# Designing a minibinder against a Bacillota AAA family ATPase

A tyrosine projects from a helix of the target, an AAA family ATPase from Bacillota. Leucines and a phenylalanine join it in a hydrophobic patch, beside a more polar loop. All structures and outcomes here come from a computer model, and no binding has been measured.

Target sequence: MQQDPLIVIVGVCASGKTTLGNGLRNLGYRVRTFAQEHSVSRRLWQYLHPDVLVFLECSYETIRKRRRAFWGVERYRRQLNWLEDAREQADLIVRTDGFSPEQLVQYVHRRLAELGIGRQEDGSQAS

Starting binder, 92 residues: NSDAGDEAFKGMVKSGPDPKLFLSILEKAEKDKDVKKSKKMKKFVSSLKKLVKKNPPPSVVQLVDFHAEMTASFGEEDMKGLSKLAALFKNN

Co-folded model of the target and the binder:
Amino acid sequence: MQQDPLIVIVGVCASGKTTLGNGLRNLGYRVRTFAQEHSVSRRLWQYLHPDVLVFLECSYETIRKRRRAFWGVERYRRQLNWLEDAREQADLIVRTDGFSPEQLVQYVHRRLAELGIGRQEDGSQAS
Amino acid sequence: NSDAGDEAFKGMVKSGPDPKLFLSILEKAEKDKDVKKSKKMKKFVSSLKKLVKKNPPPSVVQLVDFHAEMTASFGEEDMKGLSKLAALFKNN
């Protein structure tokens, strides 16, 4: 049985990885989020063998508003350091600052369709 | 340097098919002075031993998740131990 392409989503904390992952999964994509921003191994994402690497960017200002946690900018910059290789090799880079959850999902869905990325739709059977 | 995490993980993947070798390397790591100085590296090595002993042995994806989770809180003080683990994989 052939598997659908694996989409891996990376990005800083609070960039929208979970929201996008859930939305794309609901549209039938094979998707996994990955916490590369916490990994001292900058290339760890490579061992998941993504067919598509989606990188989410989000400004520090927006993250502070979303989380309401007392984060220092130093933590944000450290996460960007651990994400550097993933950003460089991403197939799709999306800045999430201005998207609602629904808008983000639909935008990425369109971009994946433009890339020819297959998904499982209603009535499809995998075994 | 900044490659210690990637080099340690590469060694874990290479050693995965040979649990006896993998465990022997981890036993050497447990005795390493720089590993022993770091509580987080000690936990990393001991937890990795438990994972390697499971049947079936860990998949590459399980090793990815293990490495990411265990190193998420690492600071600069933990990196020397991680670098020593990487060197042990490289030398065996």
């Amino acid at each position: 049985m052939q598997q659908d392409p694996l989409i891996v989503i990376v990005g800083v904390c609070a960039s929208g990885k979970t929201t996008l992952g859930n939305g794309l999964r609901n549209l039938g994509y094979r998707v996994r989020t990955f916490a590369q921003e916490h990994s001292v191994s900058r290339r760890l994402w490579q061992y998941l063998h993504p067919d598509v690497l989606v990188f989410l960017e989000c400004s520090y200002e927006t993250i502070r508003k979303r989380r309401r946690a007392f984060w220092g900018v130093e933590r944000y910059r450290r996460q960007l350091n651990w994400l550097e290789d993933a950003r460089e090799q991403a197939d799709l880079i999306v800045r999430t600052d201005g998207f609602s959850p629904e808008q983000l999902v639909q935008y990425v869905h369109r971009r994946l369709a433009e890339l020819g990325i297959g998904r499982q739709e209603d009535g499809s059977q995998a075994s | 340097n900044s490659d210690a995490g990637d080099e340690a993980f590469k060694g874990m993947v290479k050693s995965g098919p040979d649990p006896k070798l993998f465990l022997s390397i981890l036993e050497k790591a447990e005795k390493d002075k720089d590993v022993k100085k770091s509580k987080k590296m000690k936990k990393f090595v001991s937890s990795l031993k438990k994972l390697v002993k499971k049947n079936p042995p860990p998949s590459v994806v399980q090793l990815v998740d293990f490495h990411a989770e265990m190193t998420a809180s690492f600071g600069e003080e933990d990196m020397k131990g991680l670098s020593k683990l990487a060197a042990l994989f490289k030398n065996n």

That tyrosine is target Y47, and its hydrophobic neighbors are F34, L44 and L48. Binder helices 1 and 5 cover this patch and reach the target loop around V40 and S41. Each variant is built on and compared with the working design, the best so far, and its mutations are kept only if they improve on it. Mutations always refer to the binder.

## K10T

Binder K10, in helix 1, only grazes target Y47. Threonine here is predicted to be damaging. It makes no lasting contact, while binder D6 loses its salt bridge to target R43 and binder V13 leaves Y47. Threonine's poorer helix propensity may unsettle these neighbors.

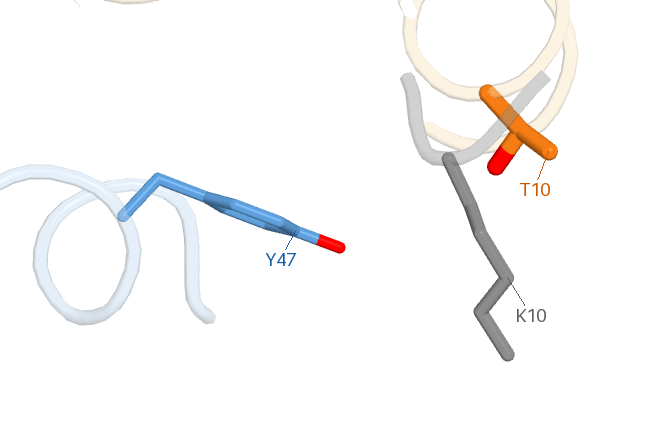
K10T is shown near target Y47, with the old side chain gray, the new one orange and the target residue blue. The close-ups each come from a single predicted structure, whose polar contacts are dashed; only those that persist from model to model count as bonds in the text.

## T71F + M79F

Binder T71 in helix 5 and M79 in helix 6 both rest against target V40. Making both phenylalanine is predicted to be severely damaging, and the binder has no reliable placement. Two rings may be too much bulk around one valine.

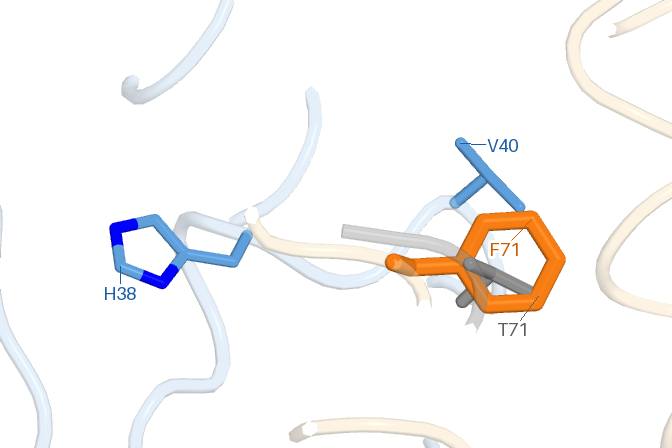
T71F is shown with target H38 and V40.

## K10M + V64Y

Binder K10 is peripheral, whereas V64 in helix 5 nestles among target F34, L44, Y47 and L48. This pair is predicted to be very damaging, leaving the docking uncertain. Crowding by the larger, more polar tyrosine is plausible, though K10M may contribute.

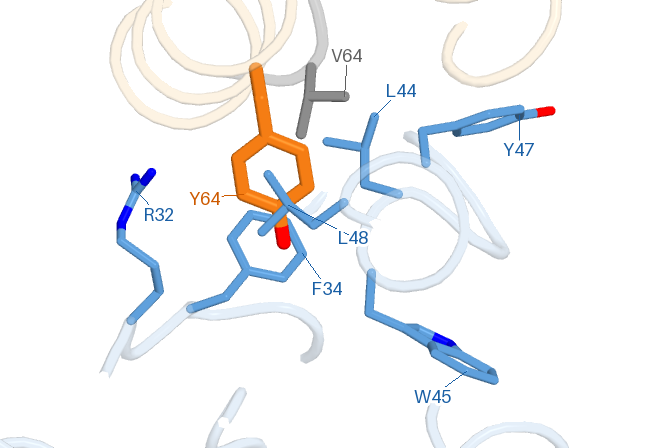
V64Y appears among target F34, L44, Y47 and L48.

## D3E

Binder D3 lies in a loop and brushes target R42. Lengthening it to glutamate is predicted to be tolerated, with no real gain, so D3 stays. E3 finds no steady partner, which may explain the indifference. The binder also loses the same R43 and Y47 contacts as with K10T, so those losses alone probably do not explain that earlier result.

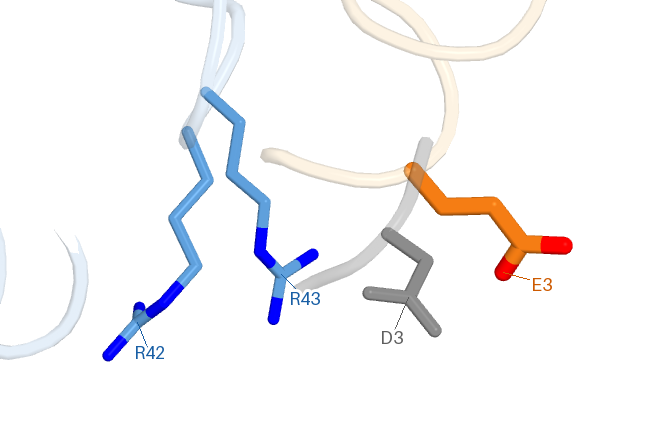
D3E is drawn beside target R42 and R43.

## D6Y

Binder D6, in helix 1, lies against target S41 and hydrogen bonds to it through backbone. It also bonds to the backbone of target R42 and R43 and forms a salt bridge with R43. Tyrosine is predicted to be highly damaging. No dependable complex emerges, suggesting that a large ring fits this polar loop poorly.

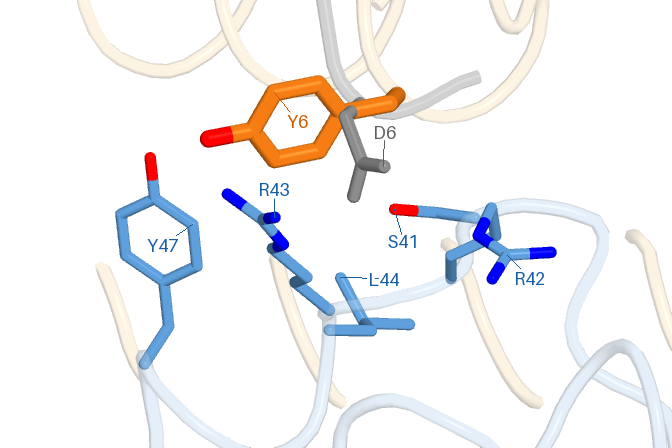
D6Y is shown against target S41, R42 and R43.

## V61A + V64W

In helix 5, binder V61 touches target L48, and V64 occupies the middle of the patch. Shrinking the first and enlarging the second is predicted to be severely damaging. The model cannot place the binder with confidence. Any room freed by alanine seems insufficient for tryptophan.

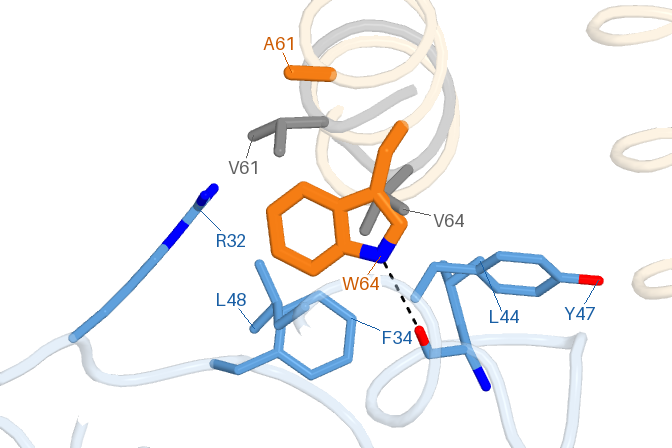
V61A and V64W appear with target F34, L44, Y47 and L48.

## H67F

Binder H67, in helix 5, hydrogen bonds to target S41. Phenylalanine is predicted to be advantageous, and H67F enters the working design. The new ring gives up that bond and lies against target V40 and L44. Burying these nonpolar side chains probably repays more than a hydrogen bond that competes with water.

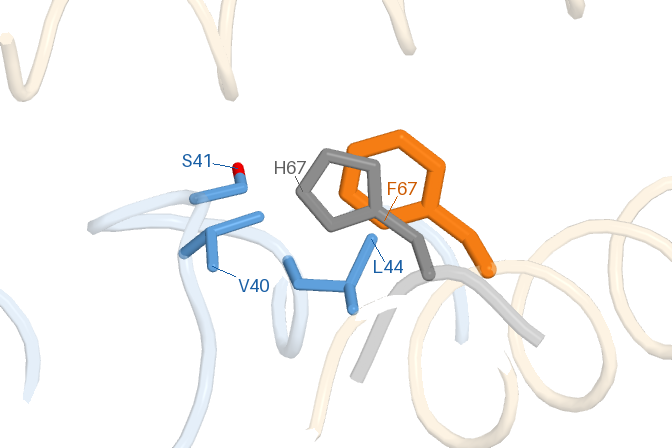
H67F is shown with target V40, S41 and L44.

## F9M + T71K

Binder F9, in helix 1, contacts target L44 and Y47, while binder T71 meets target V40. Together these mutations are predicted to be damaging. M9 keeps the same partners, K71 turns to target H38, and binder F74 and L82 now meet V40. Losing a rigid ring or placing a charge near nonpolar surface could each be responsible.

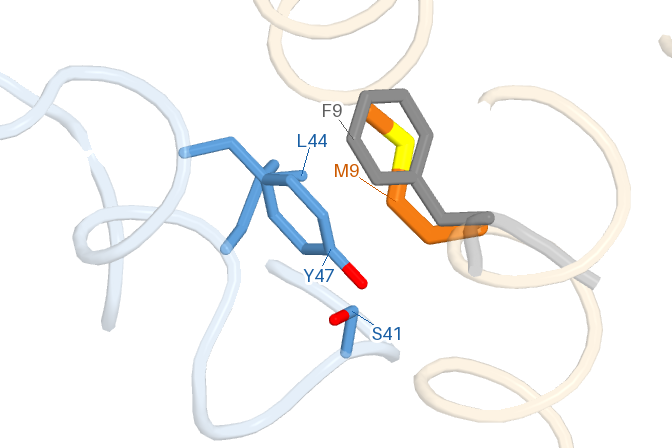
F9M is drawn near target L44 and Y47.

## D6F + V13M

In the working design, binder D6 hydrogen bonds to target S41 and the backbone of R42 and R43. Farther along helix 1, V13 touches target Y47. The variant is predicted to be very damaging. F6 has a backbone bond to S41 and leans on R43 and Y47, but the other loop bonds vanish. M13 retains Y47, binder V64 loses it, and binder D3 gains a salt bridge to R43. As with D6Y, an aromatic side chain seems ill suited to the loop.

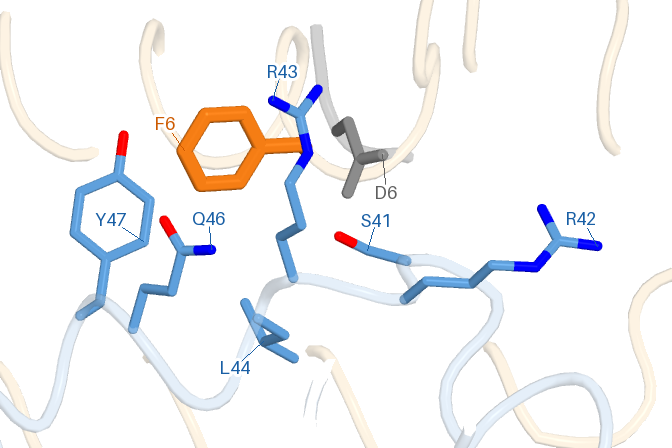
D6F appears with target S41, R42, R43 and Y47.

## D6S + K53E

Binder D6 holds those same loop bonds, while K53 in helix 4 has no lasting target contact. The combination is predicted to be advantageous, and both mutations carry forward. S6 keeps a hydrogen bond to target S41, and E53 stays off the interface. Binder V61 and A72 pick up target L48 and H38, respectively. A small, neutral serine may let the binder settle better, but its effect cannot be separated from that of K53E.

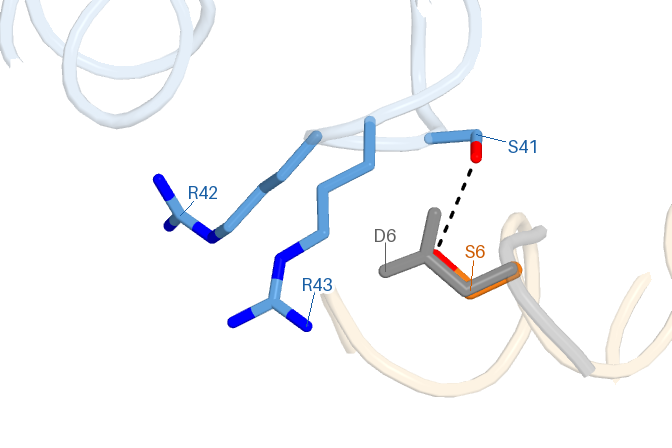
D6S is shown beside target S41, R42 and R43.

## F9I + A68M

Binder F9 covers target L44 and Y47, and A68 in helix 5 touches target F34. This pair is predicted to be tolerated, essentially a tie, and is not kept. I9 retains both partners. M68 reaches target F34, A35, S39 and L44, while binder A72 loses target H38. A gain at one position might be masking a loss at the other.

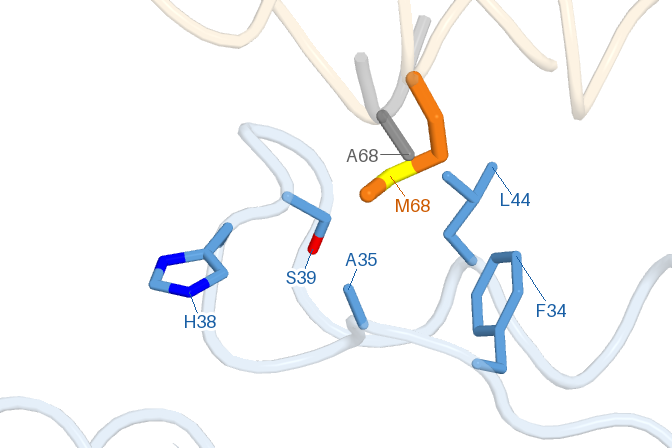
A68M is drawn with target F34, A35, S39 and L44.

## V61F + A72H

Along helix 5, binder V61 meets target L48 and binder A72 meets target H38. Enlarging both is predicted to be strongly damaging. F61 adds target L6, but H72 scarcely reaches H38 and binder V64 loses target Y47. The extra bulk may shift the helix on the patch.

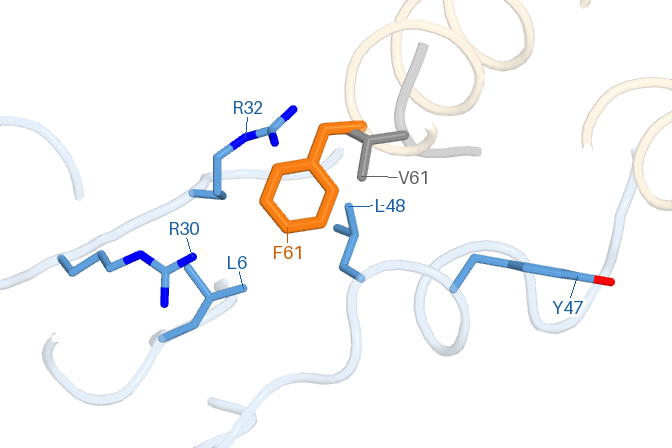
V61F appears near target L6, Y47 and L48.

## V52I + A68M

Binder V52, in helix 4, has no steady target partner, and binder A68 touches target F34. These mutations are predicted to be advantageous, and both join the working design. I52 stays off the interface, while M68 again spans target F34, A35, S39 and L44. Binder S6 gains a bond to the target R42 backbone, although binder V64 and A72 release target Y47 and H38. Flexible methionine probably fills spare space, but V52I may also help.

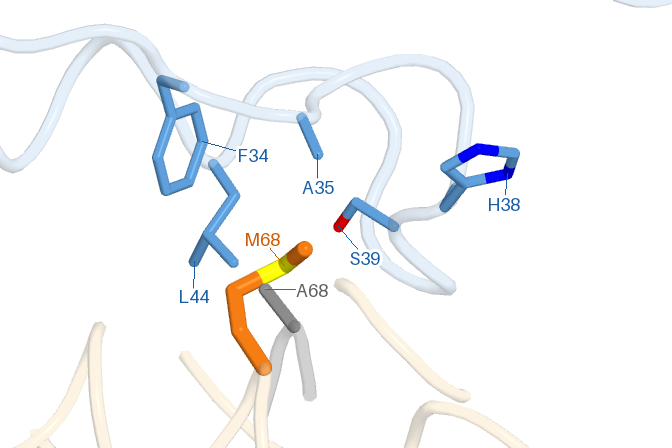
A68M is shown among target F34, A35, H38, S39 and L44.

## V64W + M68L

Binder V64 now contacts target F34, L44 and L48, and binder M68 extends from F34 and L44 to target A35 and S39. Replacing both is predicted to be severely damaging, with no trustworthy docking. Every large aromatic tried at position 64 accompanies this result, which suggests a size limit, although none is tested alone.

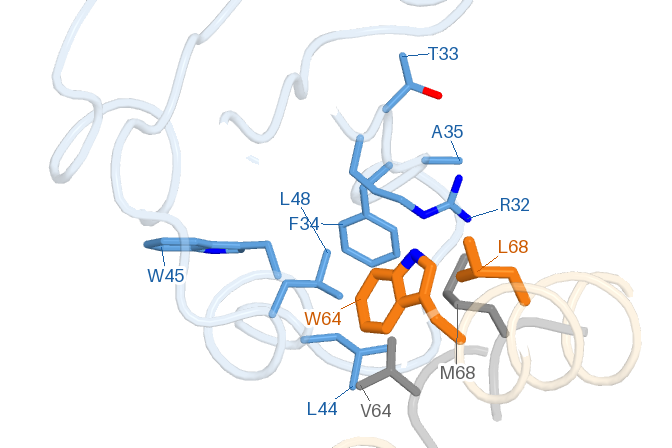
V64W and M68L are drawn with target F34, A35, L44 and L48.

## S6N + D65E

Binder S6 bonds to target S41 and the R42 backbone, and D65 in helix 5 forms a salt bridge with target R32. The pair is predicted to be very damaging. Those polar links survive, and binder F67 and M68 add target S41 and H38, but binder V61 and V64 both lose target L48. The longer side chains may preserve their bonds by displacing helix 5.

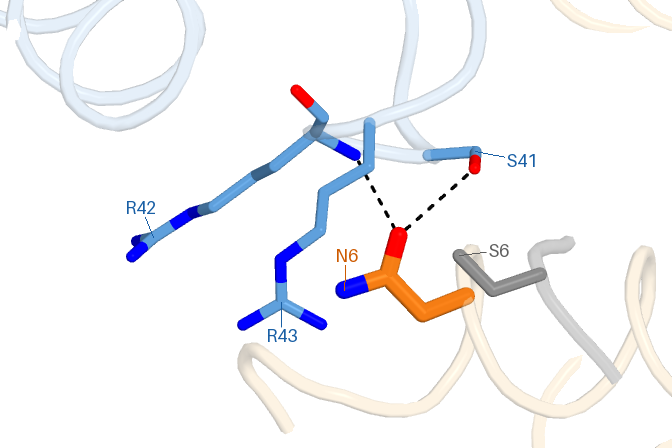
S6N appears beside target S41, R42 and R43.

## F9L

Binder F9 presses against target L44 and Y47. Leucine is predicted to be highly damaging, and the binder's placement becomes unreliable. Since isoleucine is tolerated alongside A68M, the likely issue is shape rather than a strict need for a ring.

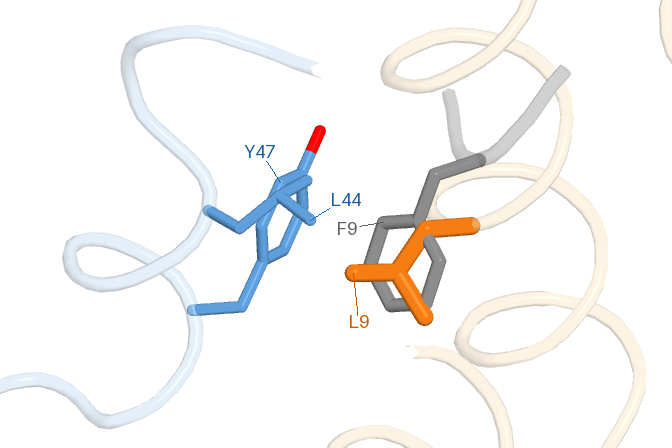
F9L is shown with target L44 and Y47.

## K10F

Binder K10 still only skims target Y47. Phenylalanine here is predicted to be very damaging. F10 makes the same glancing contact, so the contacts do not explain the result.

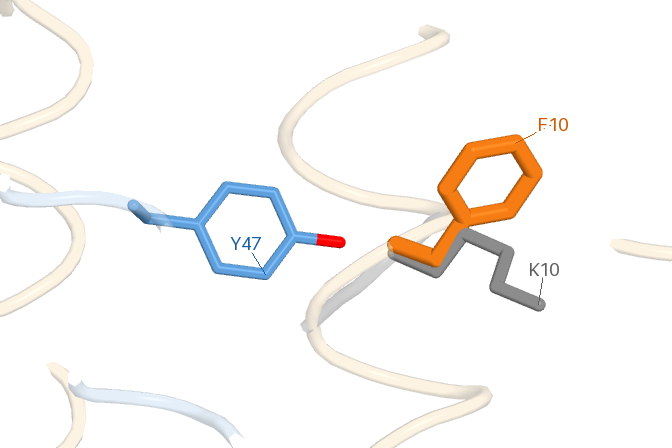
K10F is drawn near target Y47.

## The final design and what the target wants

The best design carries D6S + V52I + K53E + H67F + A68M. It is predicted to be far better than the start, with a confidently modelled interface.

Final sequence: NSDAGSEAFKGMVKSGPDPKLFLSILEKAEKDKDVKKSKKMKKFVSSLKKLIEKNPPPSVVQLVDFFMEMTASFGEEDMKGLSKLAALFKNN

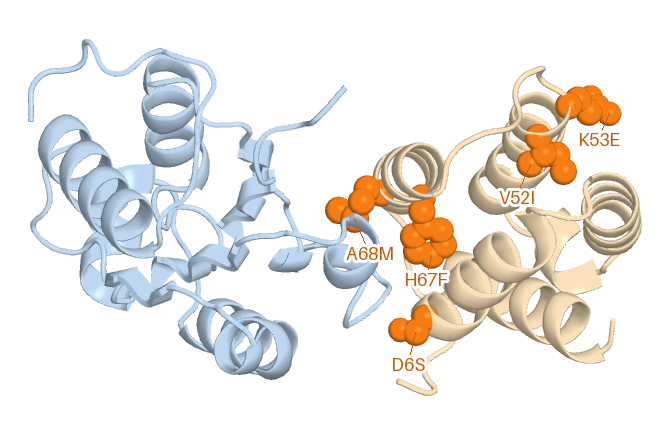
The final complex shows the target in pale blue, the binder in pale orange and side chains changed from the start as orange spheres.

The predictions favor closely fitted hydrophobic side chains. Binder F9, V13 and V60 surround target Y47, while the compact binder V61 and V64 cover target L48, with V64 also meeting F34 and L44. Phenylalanine at binder position 67 bridges target V40 and L44, the only gain traced to a single mutation. Methionine appears to suit position 68, and binder T71 and M79 complete the cover of V40.

At the polar edges, the predictions favor a small hydrogen bonding residue at binder position 6 for the target S41 loop, with binder D65 retained opposite target R32. They argue against aromatics at binder positions 6 and 64, leucine at 9, and replacing K10. More tentatively, from paired mutations, they discourage added bulk at 61, 71, 72 and 79.